User: The target is the type VI secretion lipoprotein VasD from Rubellimicrobium mesophilum: MNPGSDGADRPLTLTVLQLRATGAFEGADFFALQAPETALGGDLVSATQVTLAPGASASTTIPLDPATTALGILGGFRDPAGKAFRVVTPVTPGESANLAVAVTASGVAVSAA

The starting design is a 75-residue minibinder: SNSPPVNFFKPGDPFDYFLTENEKGFVTIIFIRSEPFEPGKKYTFRVPKNISEKAADMLRRFGKKLGIEVEIERQ

Folding the sequences together gives this model.
């Protein structure tokens, strides 16, 4: 789901951003978000990256910082045009949860929270 | 920032679920590339042997929201 100019699907890096607030994340363009510390400033609590090979699936368990009120998921697409390259979902500090993130031709989406 | 352990799956593999009770405030994220969960299908989740019933119930509720059948395999 991350084709290059030759049409070949390539690895995709997903960035999971723990956020104090969502406004900067939702307002930034794709290229600004490639430097999330700069783009998000004080809204950013932490960042965790997962790189998916073509066709792969993965799971990870992330400690949720007490300051975190939302998770931002950023897809590092080679060509972000026409794709949903980001999605945000609220979380409750101190409360564990499960999240399913789908990566399709249309980009990234939360399929269950 | 430090990266937590990541588990990678082939199509058909069981999913890993590493929630622990003594460290509340964890989010388990399951990244699905190109083959989203399909309602009505059965999926096997490999979990720690000592998973609490609370964490197992959270996983079952997650499956109910997706419309899938959850099979829990304790390691």
């Amino acid at each position: 789901m991350n084709p290059g100019s030759d049409g070949a699907d390539r690895p995709l890096t997903l960035t999971v951003l723990q956020l104090r607030a969502t406004g900067a994340f939702e307002g930034a363009d794709f290229f600004a978000l490639q430097a999330p510390e700069t783009a998000l400033g004080g809204d950013l609590v932490s960042a965790t990256q997962v790189t998916l090979a073509p066709g792969a699936s993965a799971s990870t368990t992330i400690p949720l910082d007490p300051a975190t009120t939302a998770l931002g998921i950023l897809g590092g697409f080679r060509d972000p045009a026409g794709k949903a390259f980001r999605v945000v979902t609220p979380v409750t500090p101190g409360e564990s949860a499960n999240l399913a993130v789908a990566v399709t031709a249309s980009g990234v989406a939360v399929s269950a929270a | 920032s430090n990266s937590p352990p990541v588990n990678f799956f082939k199509p058909g593999d069981p999913f890993d679920y590493f929630l622990t009770e003594n460290e509340k405030g964890f989010v388990t994220i399951i990244f699905i590339r190109s083959e989203p969960f399909e309602p009505g299908k059965k999926y096997t989740f490999r979990v720690p042997k000592n998973i609490s019933e609370k964490a197992a119930d959270m996983l079952r509720r997650f499956g109910k929201k997706l419309g899938i059948e959850v099979e829990i395999e304790r390691q």

Where does it sit?

Model: Binder residues 26–33 form a strand that pairs with target Ala58–Ile62 on one side and Ala97–Val103 on the other. A binder helix lies against target Asn98–Ala100. All structures and binding effects here are computed, not measured.

User: Does R33A/S34A/K65L do anything to binding at all?

Model: Yes, it is predicted to weaken it greatly. Binder Arg33 starts with a salt bridge to target Asp9 and packs against Leu52, while binder Ser34 and Lys65 only graze the target. The mutant has no reliable pose, so the cause is unclear.

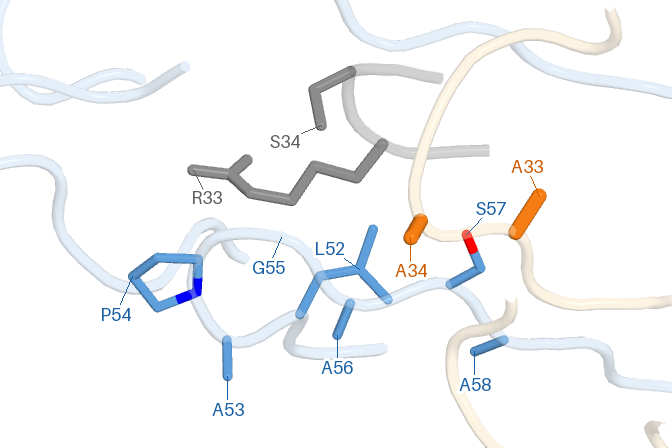
R33A and S34A overlaid on the earlier pose near target Leu52–Ala58, with old side chains gray, new ones orange and target residues blue. Each close-up shows one of several predicted models, with close polar atoms joined by dashes; the text goes by what most predictions agree on, which may be fewer bonds.

User: I'm deciding whether to order N22S/R33E/K65L. Does it bind better or worse than the starting design?

Model: Better; predicted binding improves, and it becomes the current lead. Binder Ser22 gains hydrogen bonds to target Ala97 and Asn98. Glu33 gives up the salt bridge but lies against target Met1, Leu52 and Val103 and bonds to the Gly55 backbone. Leu65 packs on target Ala109–Ser111, plausibly suiting that surface better than charged lysine. The changes share the credit.

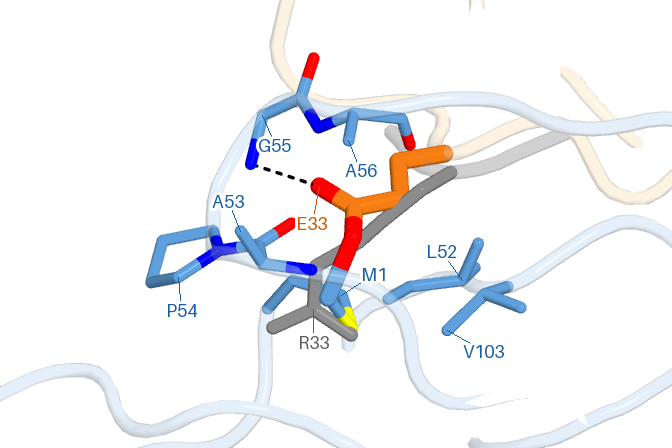
R33E with target Met1, Leu52–Ala56 and Val103.

User: What's your best estimate of whether P11L/F31Y/I32L/E33Q strengthens, weakens or preserves binding?

Model: Weakens, by this estimate. Binder Tyr31 stays among target Leu14, Val16, Val50 and Val101, where its hydroxyl may be costly to bury. Leu32 keeps its backbone pairing, Gln33 finds other backbone partners, and Leu11 just brushes target Ser57.

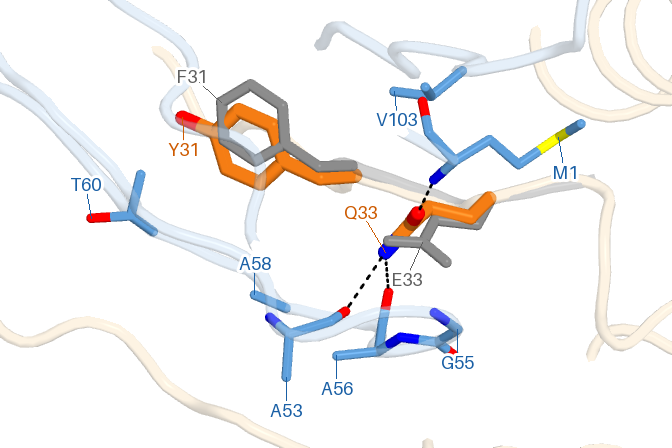
F31Y and E33Q with target Met1, Gly55, Ala58, Thr60 and Val103.

User: Does P5V/F26R/E33R/L65H enhance binding?

Model: No, it sharply reduces predicted binding. Binder Arg33 regains target Asp9, but His65 loses most of the packing on target Ala109–Ser111, a possible cause. Arg26 keeps phenylalanine's partners, and Val5 makes no lasting contact.

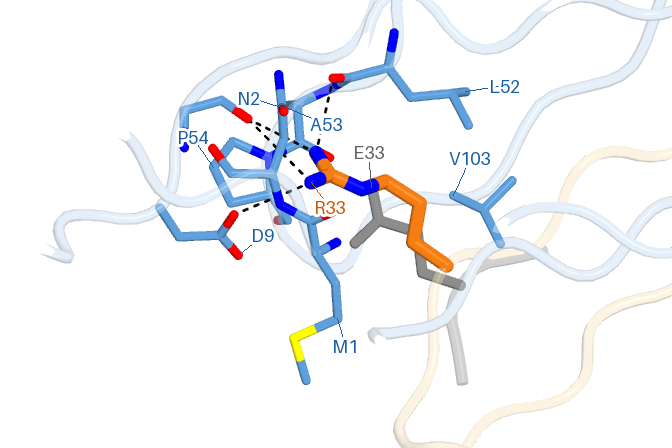
E33R with target Asp9, Arg10 and Leu52–Pro54.

User: What happens to binding in F26W/I29Q/I32L?

Model: It likely goes far down, and no dependable pose emerges. In the current lead, binder Ile29 rests on target Val16 and Leu99, where glutamine's amide would probably lack partners. The bulkier Trp26, beside target Thr61 and Pro63, or the reshaped Leu32 could also contribute.

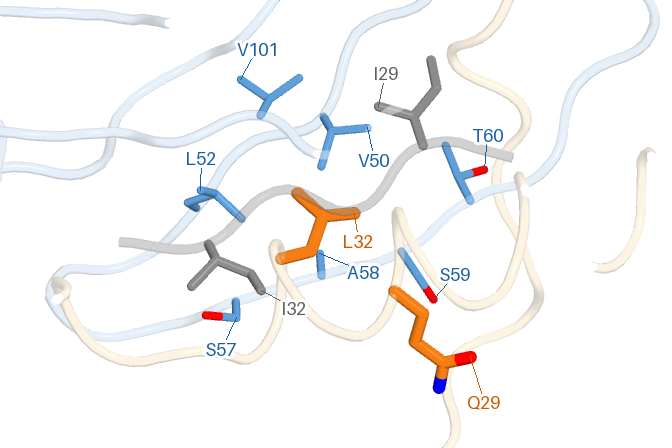
I32L and I29Q overlaid on the earlier pose near target Ser57–Thr60 and Val101.

User: Is binding impaired by P5L/F26Y/P36K/A55V?

Model: Not at all; it's predicted to be enhanced, making this the current lead. Binder Tyr26 adds target Ile62 to the ring's contacts with Thr61 and Pro63, and the larger Val55 reaches target Asn98. Leu5 hardly touches the target and Lys36 has no steady partner. The added packing may explain the gain, although some contacts elsewhere disappear.

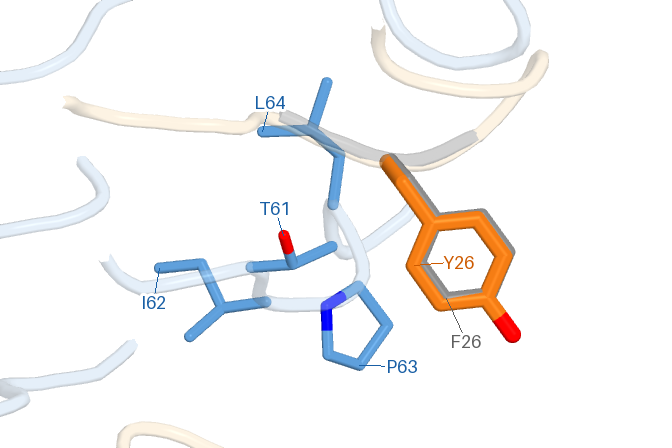
F26Y with target Thr61–Leu64.

User: Does K24Y/V27Q/F31H/E33M affect binding at all?

Model: Yes, it is predicted to weaken it severely, leaving no trustworthy pose. Binder Val27 normally sits against target Ile62, Leu64 and Leu71, and Phe31 against Leu14, Val50 and Val101. Polar replacements probably suit neither greasy patch. The effects of Tyr24 and Met33 can't be separated out.

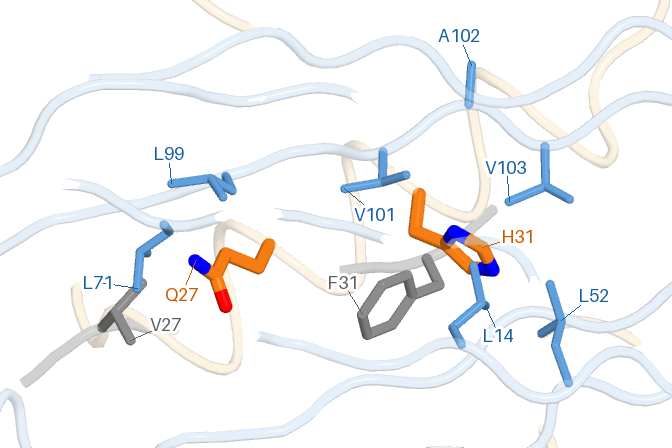
V27Q and F31H overlaid on the earlier pose near target Leu14, Leu71, Leu99 and Val101.

User: Would S3P/P4V/S22V/I29N bind better or worse than the current lead?

Model: Much worse; predicted binding drops and the pose is uncertain. Binder Asn29, like glutamine earlier, would bring an amide to target Val16 and Leu99, the likeliest problem. Positions 3 and 4 have only glancing contacts to lose, while Ser22 bonds to target Asn98 through its backbone.

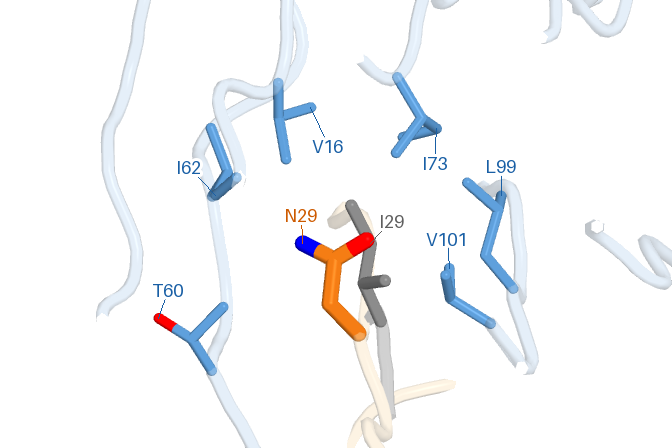
I29N with target Val16, Thr60, Ile73 and Leu99.

User: What's your estimate for S22N/E33A/F62L?

Model: It weakens binding, by this estimate. Binder Leu62 retains target Ala100 but loses Ala102, and Ala33 no longer reaches target Met1. Asn22 trades a bond to target Asn98 for one to Ala97. The shorter reach at 33 and 62 may outweigh contacts gained elsewhere.

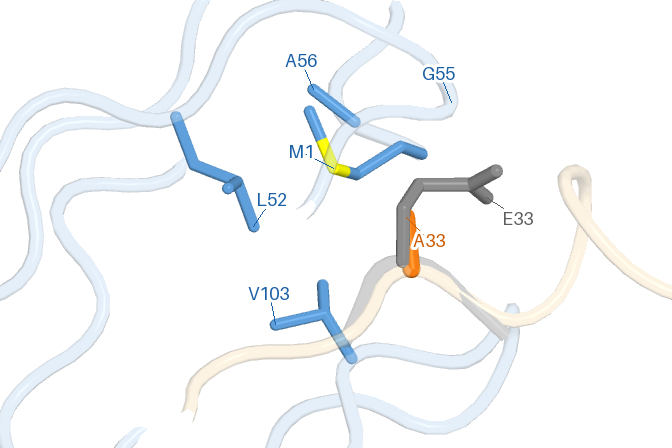
E33A with target Met1, Gly55 and Ala56.

User: Does I29M/S34D/L66E enhance binding?

Model: No, predicted binding falls steeply, with no credible pose. Binder Met29 stays hydrophobic but loses the branching that favors a strand. Glu66 puts charge where leucine covers target Ala102, and Asp34 adds charge at a backbone pairing with target Val103. Any of these could be responsible.

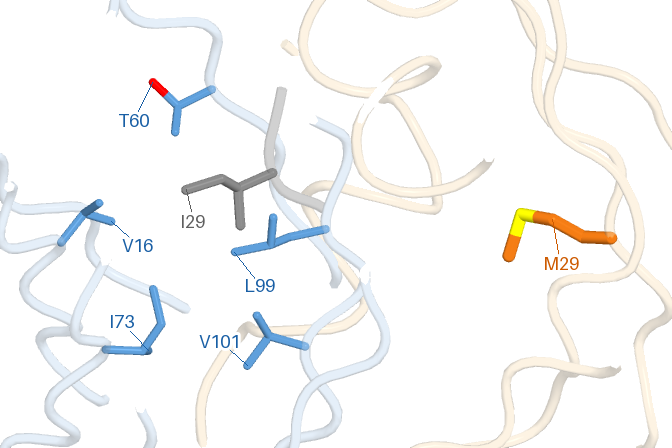
I29M overlaid on the earlier pose near target Val16, Thr60 and Leu99.

User: What happens with S1W/N7W/Y26V/L66W?

Model: Binding likely drops a long way. Binder Val26 loses target Ile62 and Pro63, Trp7 loses the backbone pairing with target Ser57, and Trp66 only skims target Ala102. Trp1 remains peripheral. The extra bulk apparently finds nowhere to fit.

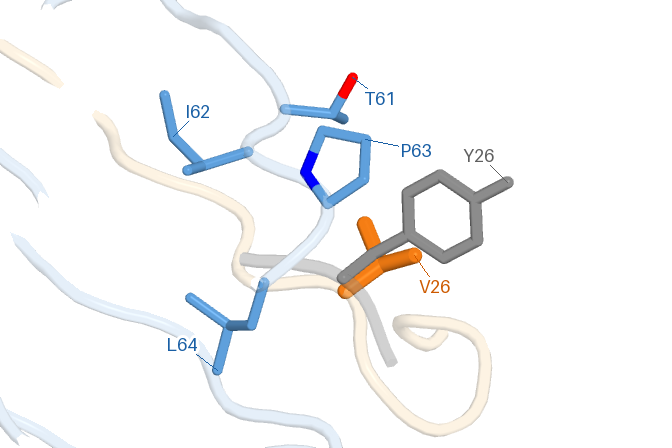
Y26V with target Thr61–Leu64.

User: Is binding impaired by E23R/M58F/L59F/L65I?

Model: Yes, heavily, in the prediction. Binder Met58 stretches across target Asn98, Leu99 and Ser111–Ala113. Phe58 picks up Ala100 but loses much of that spread, perhaps because a ring is less adaptable. Ile65 retains only target Ser111, while Arg23 and Phe59 offer little contact.

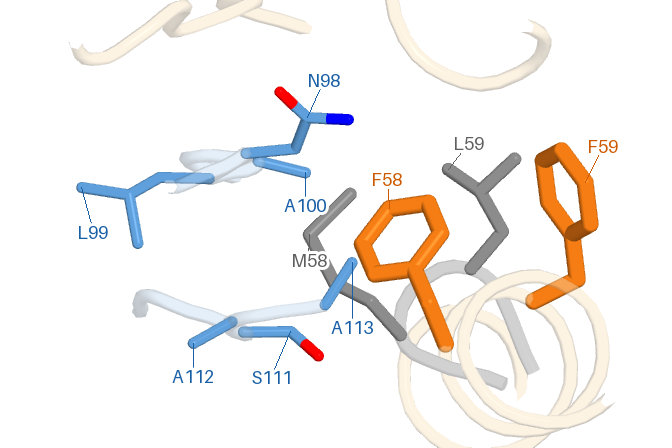
M58F and L59F with target Asn98–Ala100 and Ser111–Ala113.

User: Does I30V/I32V/K54A/F62H do anything to binding?

Model: Yes, it is expected to weaken it greatly, and the pose is unresolved. Binder Ala54 cannot make lysine's hydrogen bond to target Ser96, and His62 brings polarity to target Ala100 and Ala102. Valines at 30 and 32 could still pair through their backbones, so the helix changes are plausible but unproven causes.

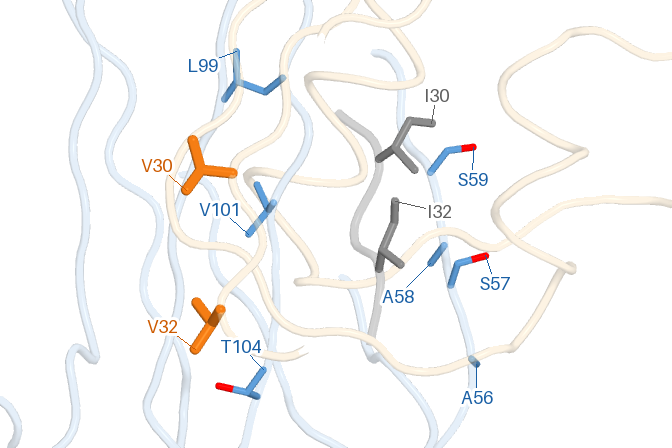
I30V and I32V overlaid on the earlier pose near target Ala56–Ser59, Leu99 and Val101.

User: I'm considering S1R/S22K/E23V/F31T. Better or worse than the current lead?

Model: Far worse, as modelled. Binder Thr31 keeps its backbone pairing but loses target Val50, probably underfilling the pocket. Lys22 loses the bond to target Asn98, while Arg1 and Val23 contribute little contact.

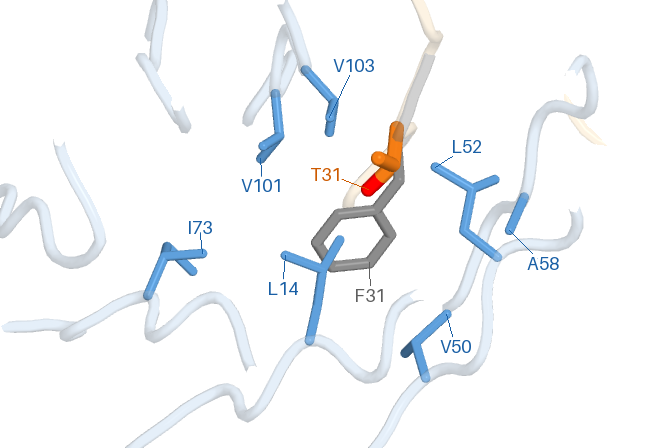
F31T with target Leu14, Val50, Ala58 and Val101.

User: Would you estimate that E23N/Y26L/F31L strengthens, weakens or preserves binding?

Model: Weakens it greatly, by this estimate. Binder Leu26 loses target Ile62 and Pro63, and Asn23 still just grazes target Ser96. Leu31 keeps phenylalanine's partners and adds target Leu52, so lost contacts don't implicate it, though ring shape may matter.

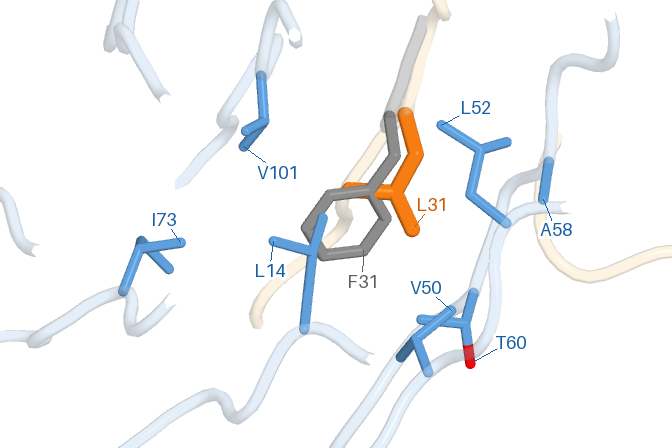
F31L with target Leu14, Val50, Leu52 and Val101.

User: Does E23L/Y26R/I32V/E35S enhance binding?

Model: No, it reduces predicted binding. Binder Arg26 loses target Ile62 and Pro63, and Ser35 lacks glutamate's bond to the target Ala105 backbone. Both losses may count, since Leu23 and Val32 keep their previous contacts.

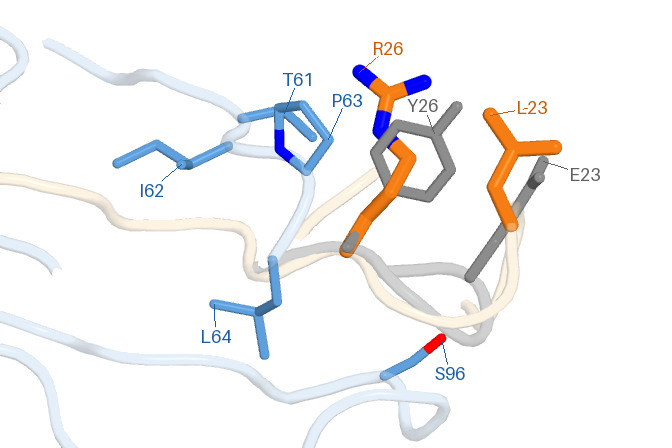
Y26R and E23L with target Thr61–Leu64 and Ser96.

User: What happens to binding in N7P/Y26E/E35P/V55A?

Model: It likely falls sharply. Binder Pro7, which has no backbone NH, loses the pairing with target Ser57. Glu26 packs only on target Thr61, Pro35 swaps the Ala105 bond for contact with target Met1, and Ala55 falls short of target Asn98. These losses probably add up.

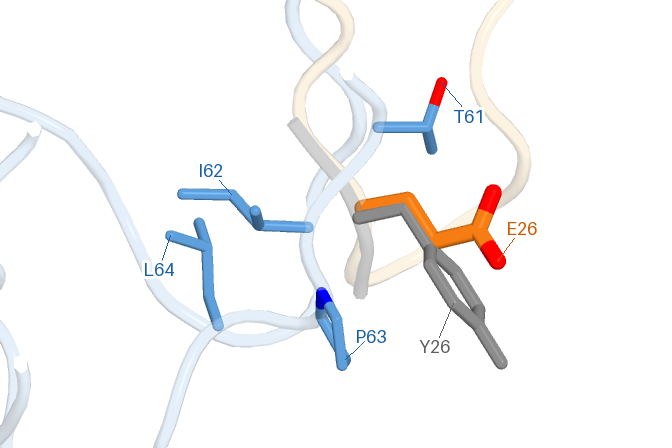
Y26E with target Thr61–Leu64.

User: Is binding impaired by S22N/Y26E/E33R?

Model: Yes, it's predicted to be impaired. Binder Arg33 restores the salt bridge to target Asp9 and packs along Leu52–Gly55. However, Glu26 loses target Ile62 and Pro63, and Asn22 shifts its bond from target Asn98 to Ala97. The salt bridge apparently cannot compensate.

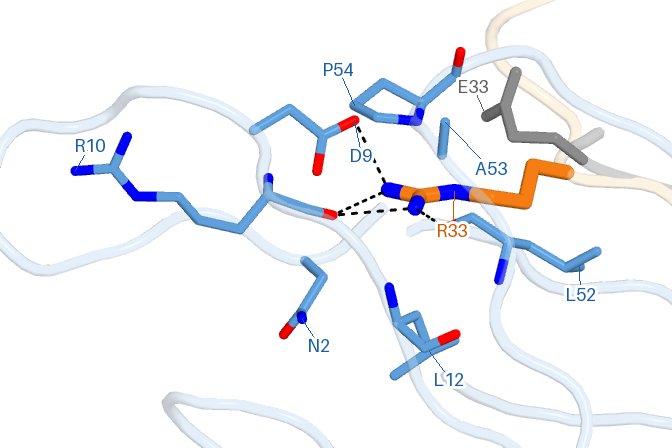
E33R with target Asp9, Arg10 and Leu52–Pro54.

User: Which design comes out best overall?

Model: The one combining N22S/R33E/K65L with P5L/F26Y/P36K/A55V. It has a confidently modelled interface and is predicted to bind far better than the start.

Its sequence is: SNSPLVNFFKPGDPFDYFLTESEKGYVTIIFIESEKFEPGKKYTFRVPKNISEKVADMLRRFGKLLGIEVEIERQ

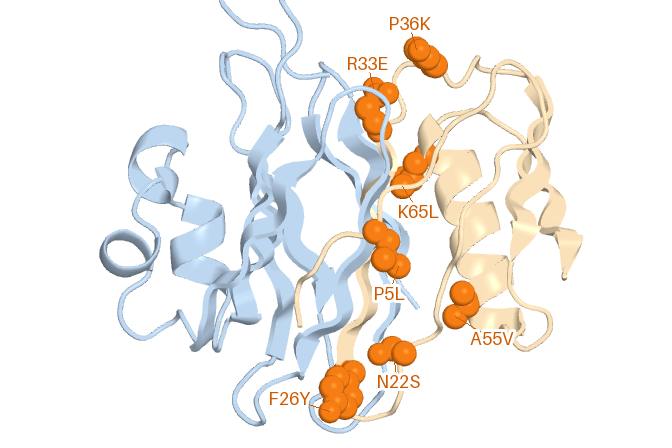
The whole final complex, with the target pale blue, the binder pale orange and side chains that differ from the start as orange spheres.

User: So what does this target want from a binder?

Model: The predictions favor a strand paired to the target along both edges, with hydrophobic side chains filling the space between. Binder Val27 meets target Ile62, Leu64 and Leu71; Ile29 meets Val16 and Leu99; and Phe31 meets Leu14, Val50 and Val101. At binder position 26, they favor an aromatic ring over target Thr61–Pro63, with tyrosine in the best design. Glu33 serves at the strand's far end, so the salt bridge to target Asp9 appears dispensable.

On the binder's helix, they favor Val55 against target Asn98, flexible Met58 reaching Ser111–Ala113, Phe62 and Leu66 covering Ala100 and Ala102, and Leu65 on Ala109–Ser111. Binder Asn7, Ser22, Glu35 and Lys54 supply hydrogen bonds around the edges.

They disfavor polar side chains at binder positions 27, 29 and 31, loss of the ring at 26 or 31, and polar replacements on the helix's contact face. Every mutant combines several changes, so these preferences are inferred from patterns, with no single change tested alone.